Side-chain replacements in a minibinder against an HPt domain-containing protein

The target is an HPt domain-containing protein from Eubacteriales, possibly a single domain of it.

Target sequence: MDREQMEKLAAAGINAVDAMERFMGSDALYKKYMEMFVQDRTYFDLCRAVSTGDWRQAQDASHTLKGICGNLSMTVLYKLFSSQVTLLREGRSDEAAALMPQIDDAYAKAVQAAVQMRTW

Starting binder sequence: NKRKVKKFKKQLRELLKAAKRGFTGKRGALVVGIIRRFIKVALKSDNAEFLEIFLIKLTNFAEEDAEVLRAQ

The two are predicted to dock like this:
Amino acid sequence: MDREQMEKLAAAGINAVDAMERFMGSDALYKKYMEMFVQDRTYFDLCRAVSTGDWRQAQDASHTLKGICGNLSMTVLYKLFSSQVTLLREGRSDEAAALMPQIDDAYAKAVQAAVQMRTW
Amino acid sequence: NKRKVKKFKKQLRELLKAAKRGFTGKRGALVVGIIRRFIKVALKSDNAEFLEIFLIKLTNFAEEDAEVLRAQ
């Protein structure tokens, strides 16, 4: 992975240095898991759960997304989902829902970066 | 390419219009709100492949909610 690629990941809230450490320098392995992220539907499950007030499902989806983003070094999303999981566990559902605009923006950036990696 | 970007953005806007017509009532308004929020985020992009993927994901999301509402 070259410097320009790492800078594009950083702009999308993804720590490329941490990612390469987790994936033992394997660009191919990281790309494989990033493709799994592109195909993952848990984010839309979260959005549905929050909008319908299904806070148990929102907690489950948020927790799954926290794990996925942590494994992929998506540090911006990881921090947002970590906060959301904590709020949901504490029953602070209005505050957890208030994070969704920031989560939506960071998610779109992360997906766009993962899609761009297809050509790397 | 610019043609594909314009095409997919147009289709995303048409999806929102169709959702507004097809999803009614209190629960339908929540679904329309979700679709509008996603489209607002997607329209900021000029990446045709991203827009196409997002259009597919959002269309599937809308169809799933339509099926749930009919089952109720």

All structures and binding outcomes here are computed predictions, with no measurements behind them.

If the starting binder, our first baseline, carries Arg37 to Ile in helix 2, does its predicted binding get stronger?

Prediction: No, it weakens instead. The replacement trades a positive charge for a branched hydrocarbon, but neither design can be placed reliably on the target, so contacts cannot explain the loss.

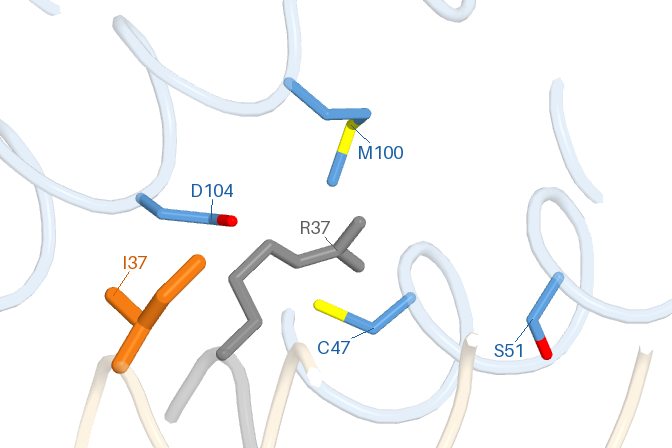
Arg37 to Ile, with the old side chain in gray, the new one in orange, and target Cys47, Ser51, Met100 and Asp104 in blue. Here and below, any dashes link polar atoms that lie close in one sampled model; only those that persist from model to model count as bonds in the text.

Does modelled binding get worse or better with Ile34 to Gln, also in helix 2?

Prediction: Most likely neither. With a hydrocarbon or a polar amide here, the binder's position on the target remains uncertain. The baseline stays.

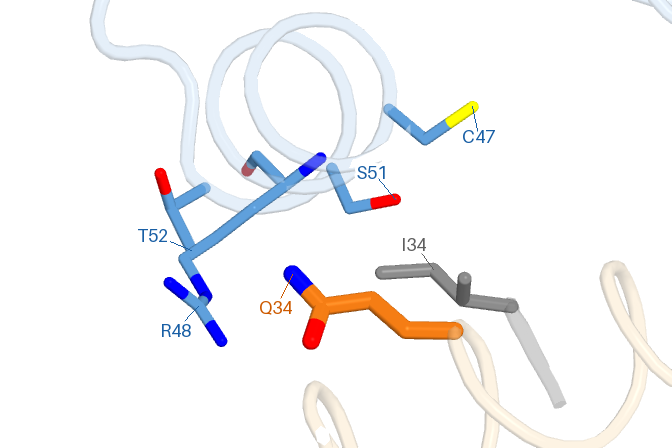
Ile34 to Gln, with target Cys47, Arg48, Ser51 and Thr52.

Does Lys57 to Ile, in helix 3, reduce the binder's computed affinity?

Prediction: Yes, it reduces it. A flexible, charged side chain becomes shorter and nonpolar, but without a trustworthy complex we cannot say why that hurts.

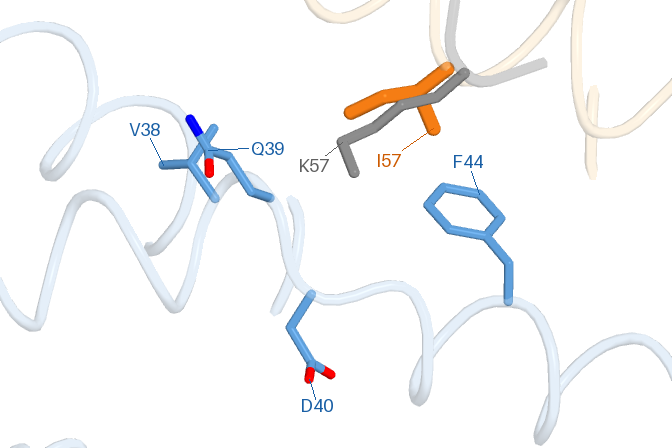
Lys57 to Ile, with target Val38, Gln39, Asp40 and Phe44.

Should we expect Arg27 to Gln, in helix 2, to make a better or a worse binder?

Prediction: A worse binder. The mutant gives up a positive charge and still has no dependable placement, which leaves the cause open.

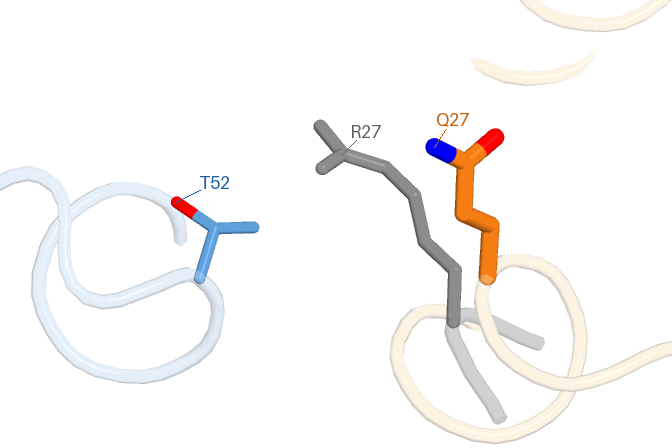
Arg27 to Gln, with target Thr52.

Is it true that Ile34 to His leaves predicted binding unaffected?

Prediction: No, binding rises sharply, and this mutant becomes the baseline. The binder now takes a well-defined position, with His34 resting against target Cys47, Met100 and Asp104 and hydrogen bonding to that aspartate. A compact ring that can both pack and donate a hydrogen bond plausibly suits this patch of sulfur-containing and acidic side chains.

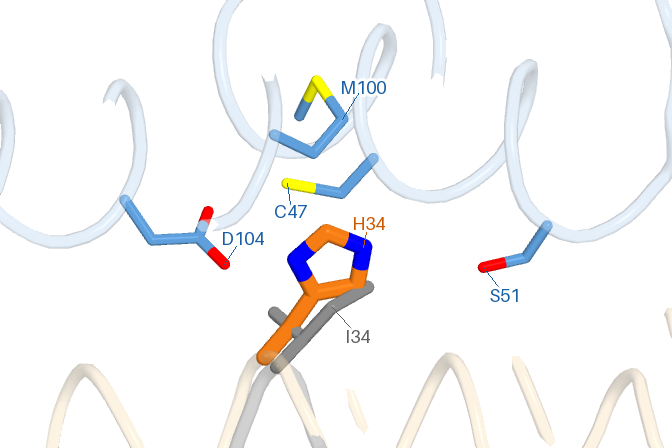
Ile34 to His, with the old binder laid onto the new pose beside target Cys47, Ser51, Met100 and Asp104.

Is Lys57 to Arg expected to harm binding?

Prediction: Yes, it is likely very harmful. Both side chains hydrogen bond to the backbone of target Val38 and lie against target Phe44, and arginine also reaches target Gln39. However, binder Ile53 loses target Val38 and Val115, and binder Phe54 loses target Tyr107. The charge is unchanged, so the broader tip of arginine may be disturbing the neighboring packing.

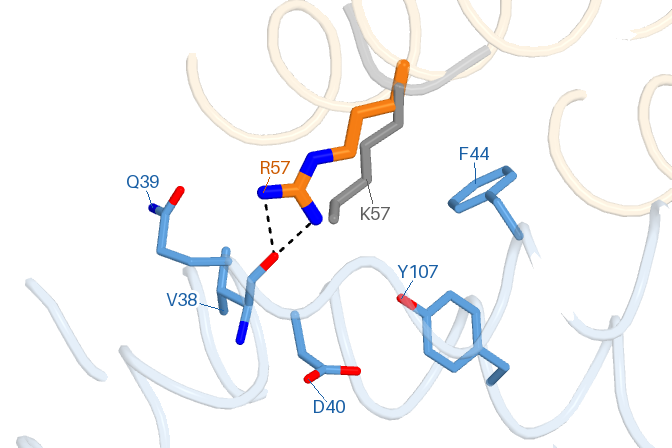
Lys57 to Arg, with target Val38, Gln39, Phe44 and Tyr107.

If the binder carries Glu49 to Ile in helix 3, does its modelled binding get stronger?

Prediction: No, it weakens instead. Glu49 forms a salt bridge with target Arg118, whereas isoleucine offers only packing against target Val115. That nonpolar contact apparently cannot repay the loss of the charge pair.

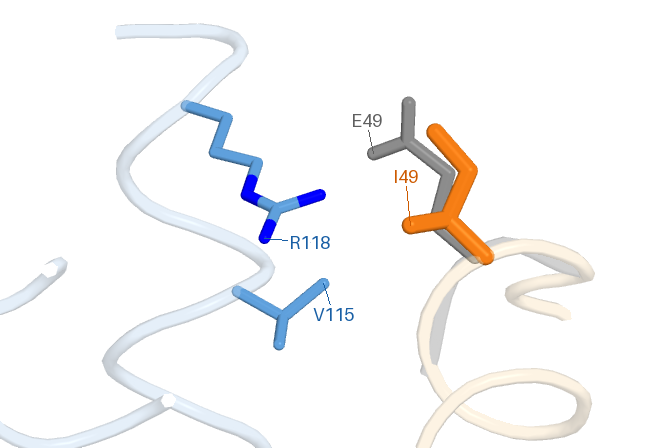
Glu49 to Ile, with target Val115 and Arg118.

Can you tell whether computed binding gets worse or better with Val41 to Arg, in helix 2?

Prediction: Most likely neither, so the baseline keeps valine. Arginine preserves valine's contact with target Ala108 and adds a salt bridge to target Asp105, but also lies against the positive target Lys109. Elsewhere, binder Phe38 gains target Ala108, while binder Glu64 nears the like-charged target Asp45. Attraction and repulsion may roughly cancel.

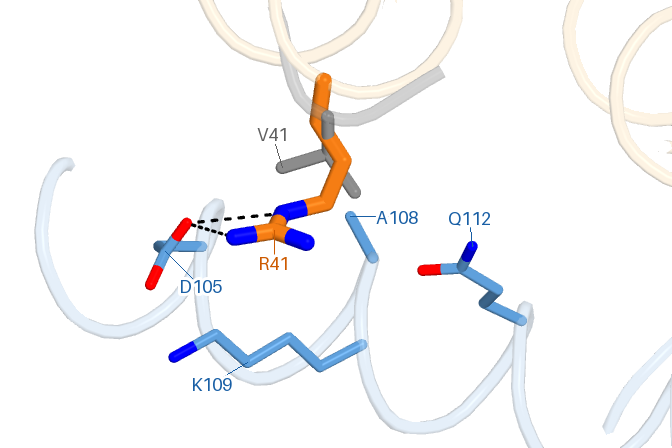
Val41 to Arg, with target Asp105, Ala108 and Lys109.

Does Phe50 to Tyr, in helix 3, reduce the predicted affinity?

Prediction: Yes, it reduces it. Either ring sits against target Val111, Gln112 and Val115, and tyrosine adds a hydrogen bond to the backbone of target Ala108. These contacts do not explain the loss, though taking the hydroxyl out of water may cost more than the bond returns.

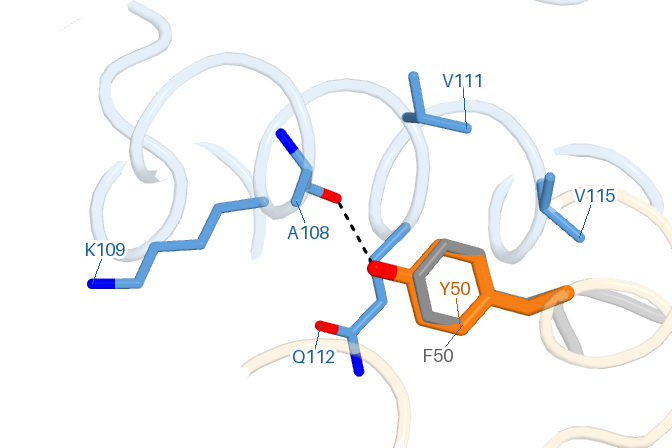
Phe50 to Tyr, with target Ala108, Val111, Gln112 and Val115.

Would you expect His34 to Tyr to give a better or a worse binder?

Prediction: A far worse binder. Tyrosine abandons histidine's contacts with target Cys47, Met100 and Asp104, instead hydrogen bonding to target Arg48 and touching target Ser51. Binder Arg27 and Leu30 lose target Thr52 and Ser51, respectively, although binder Arg37, Val41 and Ser45 find new partners. The larger ring seems to force helix 2 into a poorer position.

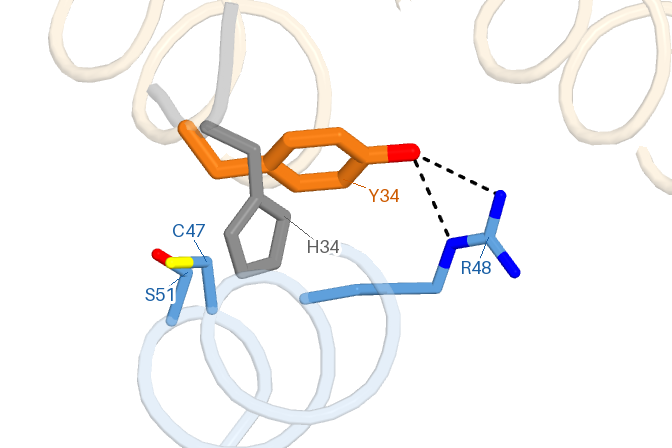
His34 to Tyr, with the old binder laid onto the new pose beside target Cys47, Arg48 and Ser51.

Is it true that Glu64 to Ala, in helix 3, leaves modelled binding unaffected?

Prediction: No, binding drops. Glu64 makes salt bridges with target Arg41 and Arg48, while alanine only grazes the latter. These arginines appear to reward a negative charge that can reach them.

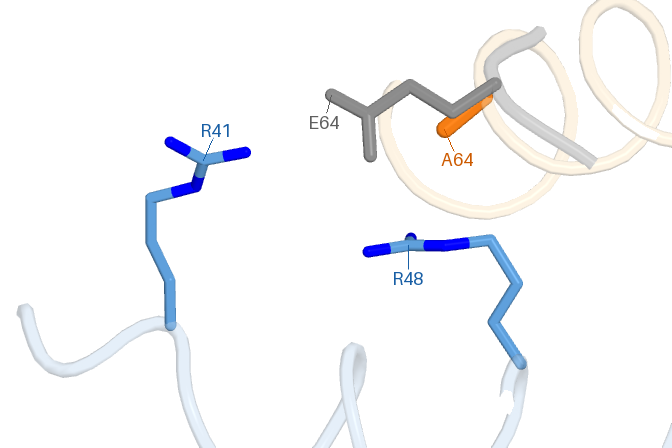
Glu64 to Ala, with target Arg41 and Arg48.

Is Phe50 to Asn likely to harm computed binding?

Prediction: Yes, it is likely harmful. Asparagine retains target Gln112 and Val115 but loses target Val111. Binder Phe54 and Leu58 also lose target Tyr107 and Phe44, respectively, despite new contacts for binder Phe38 and Phe54. Taken with the tyrosine mutant, this suggests that position 50 prefers a wholly nonpolar ring.

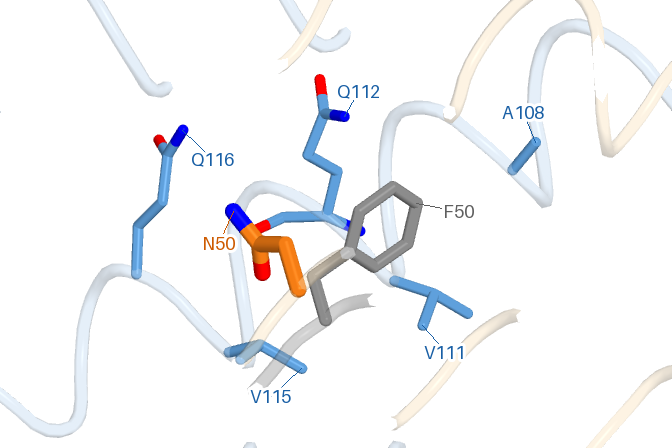
Phe50 to Asn, with target Val111, Gln112 and Val115.

If the binder carries Ile53 to Trp in helix 3, does its predicted binding get stronger?

Prediction: No, it weakens greatly. Ile53 fits against target Val38 and Val115. Tryptophan hydrogen bonds to the backbone of target Val38 and reaches target Phe44 and Val111, but gives up Val115. Binder Phe54 meanwhile loses target Tyr107 and Ala108, and binder Leu30 loses target Ser51. The bulky indole probably wedges other parts of the interface apart.

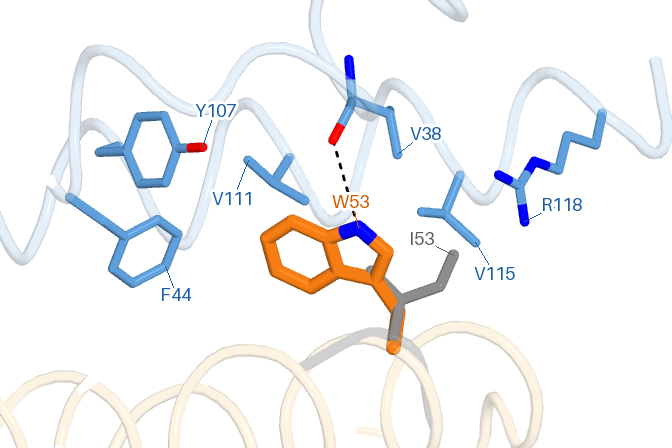
Ile53 to Trp, with target Val38, Phe44, Tyr107, Val111 and Val115.

Does modelled binding get worse or better with Asn47 to Gly, in the loop before helix 3?

Prediction: Much worse, most likely. Asn47 only brushes target Val115 and Gln116. Glycine makes no lasting contact, and binder Phe54 loses target Tyr107. Such small changes hardly explain so large a loss; glycine may loosen the loop that holds the helices in place.

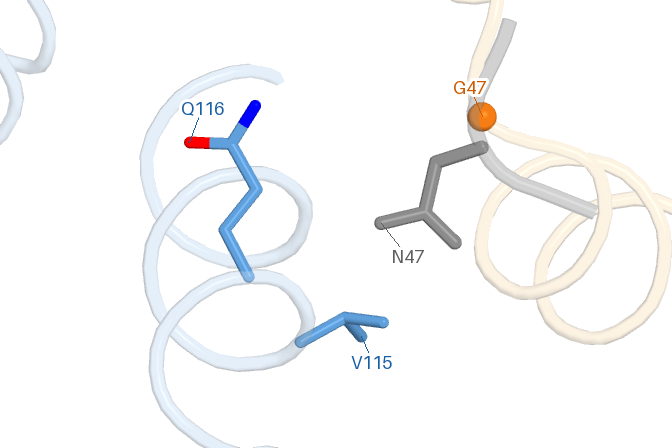
Asn47 to Gly, with target Val115 and Gln116.

Does Asp65 to Met, in helix 3, reduce the computed affinity?

Prediction: No, it raises it, and Met65 joins His34 in the baseline. Methionine gives up aspartate's salt bridge with target Arg48 but still lies against that residue. Binder His34 gains a hydrogen bond to target Ser51, while binder Glu64 approaches the negative target Asp45. Methionine may pack better along the arginine's hydrocarbon stem, and it generally favors helices more than aspartate does.

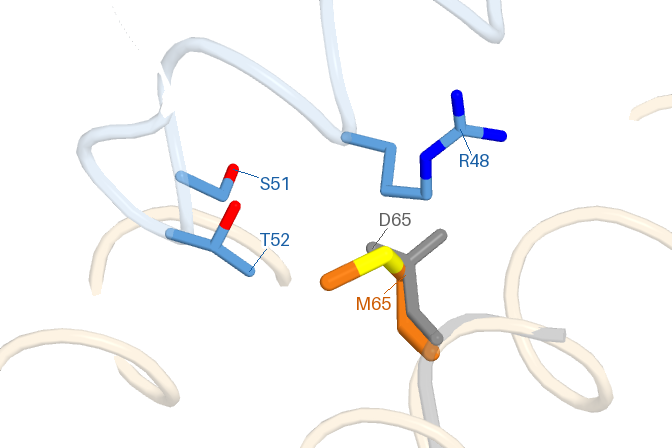
Asp65 to Met, with target Arg48, Ser51 and Thr52.

Is Phe61 to Glu, in helix 3, expected to harm binding?

Prediction: Yes, it is likely very harmful. Phe61 covers target Phe44 and Cys47, and with glutamate the binder no longer has a reliable placement. Putting a charge where a ring meets this nonpolar surface probably removes a central anchor.

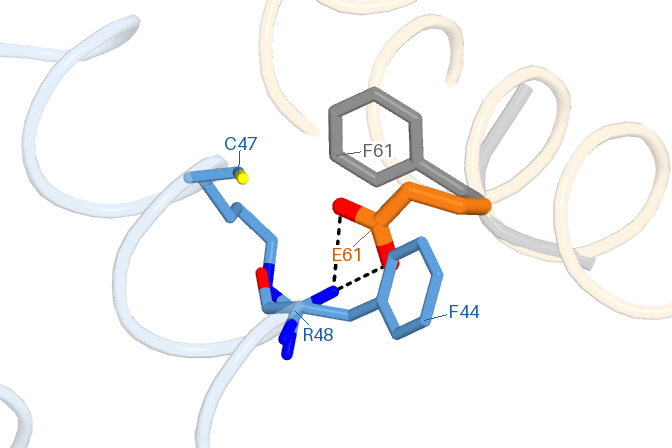
Phe61 to Glu, with target Phe44, Cys47 and Arg48.

Is it true that Phe38 to Asn, in helix 2, leaves predicted binding unaffected?

Prediction: No, binding rises, and Asn38 is carried into the baseline. Phenylalanine touches target Tyr43, Phe44, Cys47, Asp104 and Tyr107, whereas asparagine simply hydrogen bonds to target Tyr43. The ring may crowd this partly polar site, while a small amide fits and gives the tyrosine a partner.

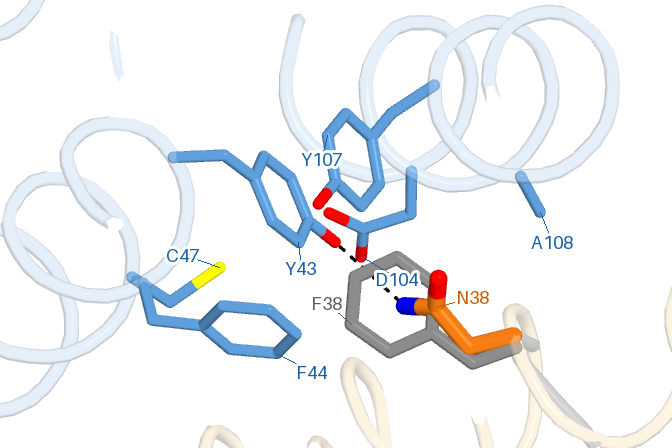
Phe38 to Asn, with target Tyr43, Phe44, Cys47, Asp104 and Tyr107.

Is His34 to Thr likely to harm modelled binding?

Prediction: No, it is likely neutral, and histidine stays. Threonine keeps target Cys47 but loses target Met100 and the hydrogen bonds to target Ser51 and Asp104. Those bonds therefore seem dispensable, at least with binder Asn38 and Met65 present. A compact polar side chain may be enough.

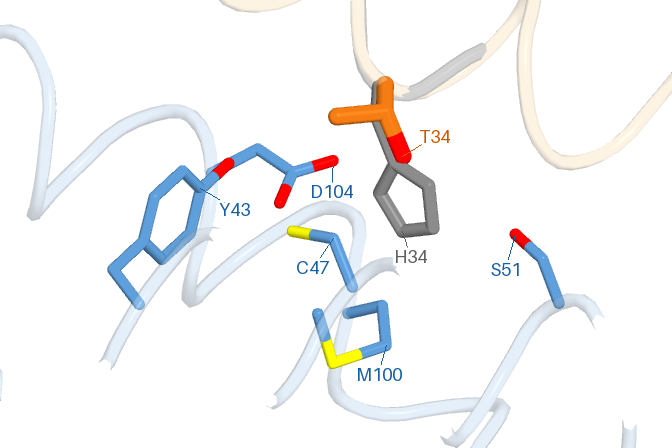
His34 to Thr, with target Cys47, Ser51, Met100 and Asp104.

If the binder carries Lys57 to Gln, does its computed binding get stronger?

Prediction: No, binding stays about the same, and lysine is retained. Glutamine preserves both the hydrogen bond to the backbone of target Val38 and the contact with target Phe44. Given the losses with isoleucine and arginine, a slender hydrogen bond donor seems to matter more here than charge.

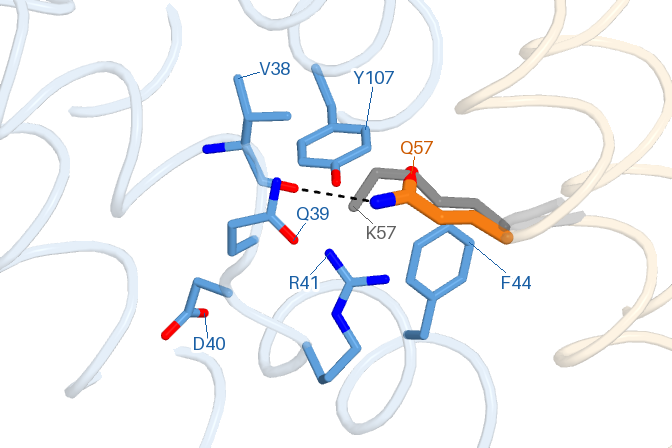
Lys57 to Gln, with target Val38, Gln39 and Phe44.

The best design overall carries Ile34 to His, Phe38 to Asn and Asp65 to Met. It is predicted to bind far better than the starting binder, with a confidently modelled interface.

Final binder sequence: NKRKVKKFKKQLRELLKAAKRGFTGKRGALVVGHIRRNIKVALKSDNAEFLEIFLIKLTNFAEEMAEVLRAQ

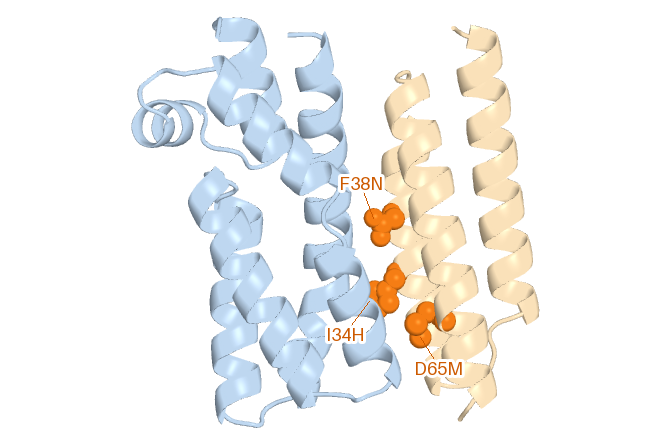
The final complex, with the target in pale blue, the binder in pale orange, and binder His34, Asn38 and Met65 as orange spheres.

What, then, does this target want from a binder? The predictions favor a nonpolar face on helix 3, where Phe50, Ile53, Phe54, Leu58 and Phe61 cover target Val38, Phe44, Cys47, Tyr107, Val111 and Val115. Around that face, they favor glutamates at binder positions 49 and 64 for target Arg118 and Arg48, methionine at 65, and a slim hydrogen bond donor at 57.

On helix 2, they favor histidine at 34, with threonine comparable in the final design, and a small amide at 38 facing target Tyr43. They also favor keeping binder Arg27, which in the final complex bonds to the backbone of target Thr52, and binder Arg37, which pairs with target Asp104.

The predictions disfavor extra bulk at binder positions 34, 53 and 57, polar groups at 50, a negative charge at 61, and glycine at loop position 47. An added hydrogen bond or salt bridge does not guarantee better predicted binding, so judge each replacement by its effect on the neighboring contacts as well.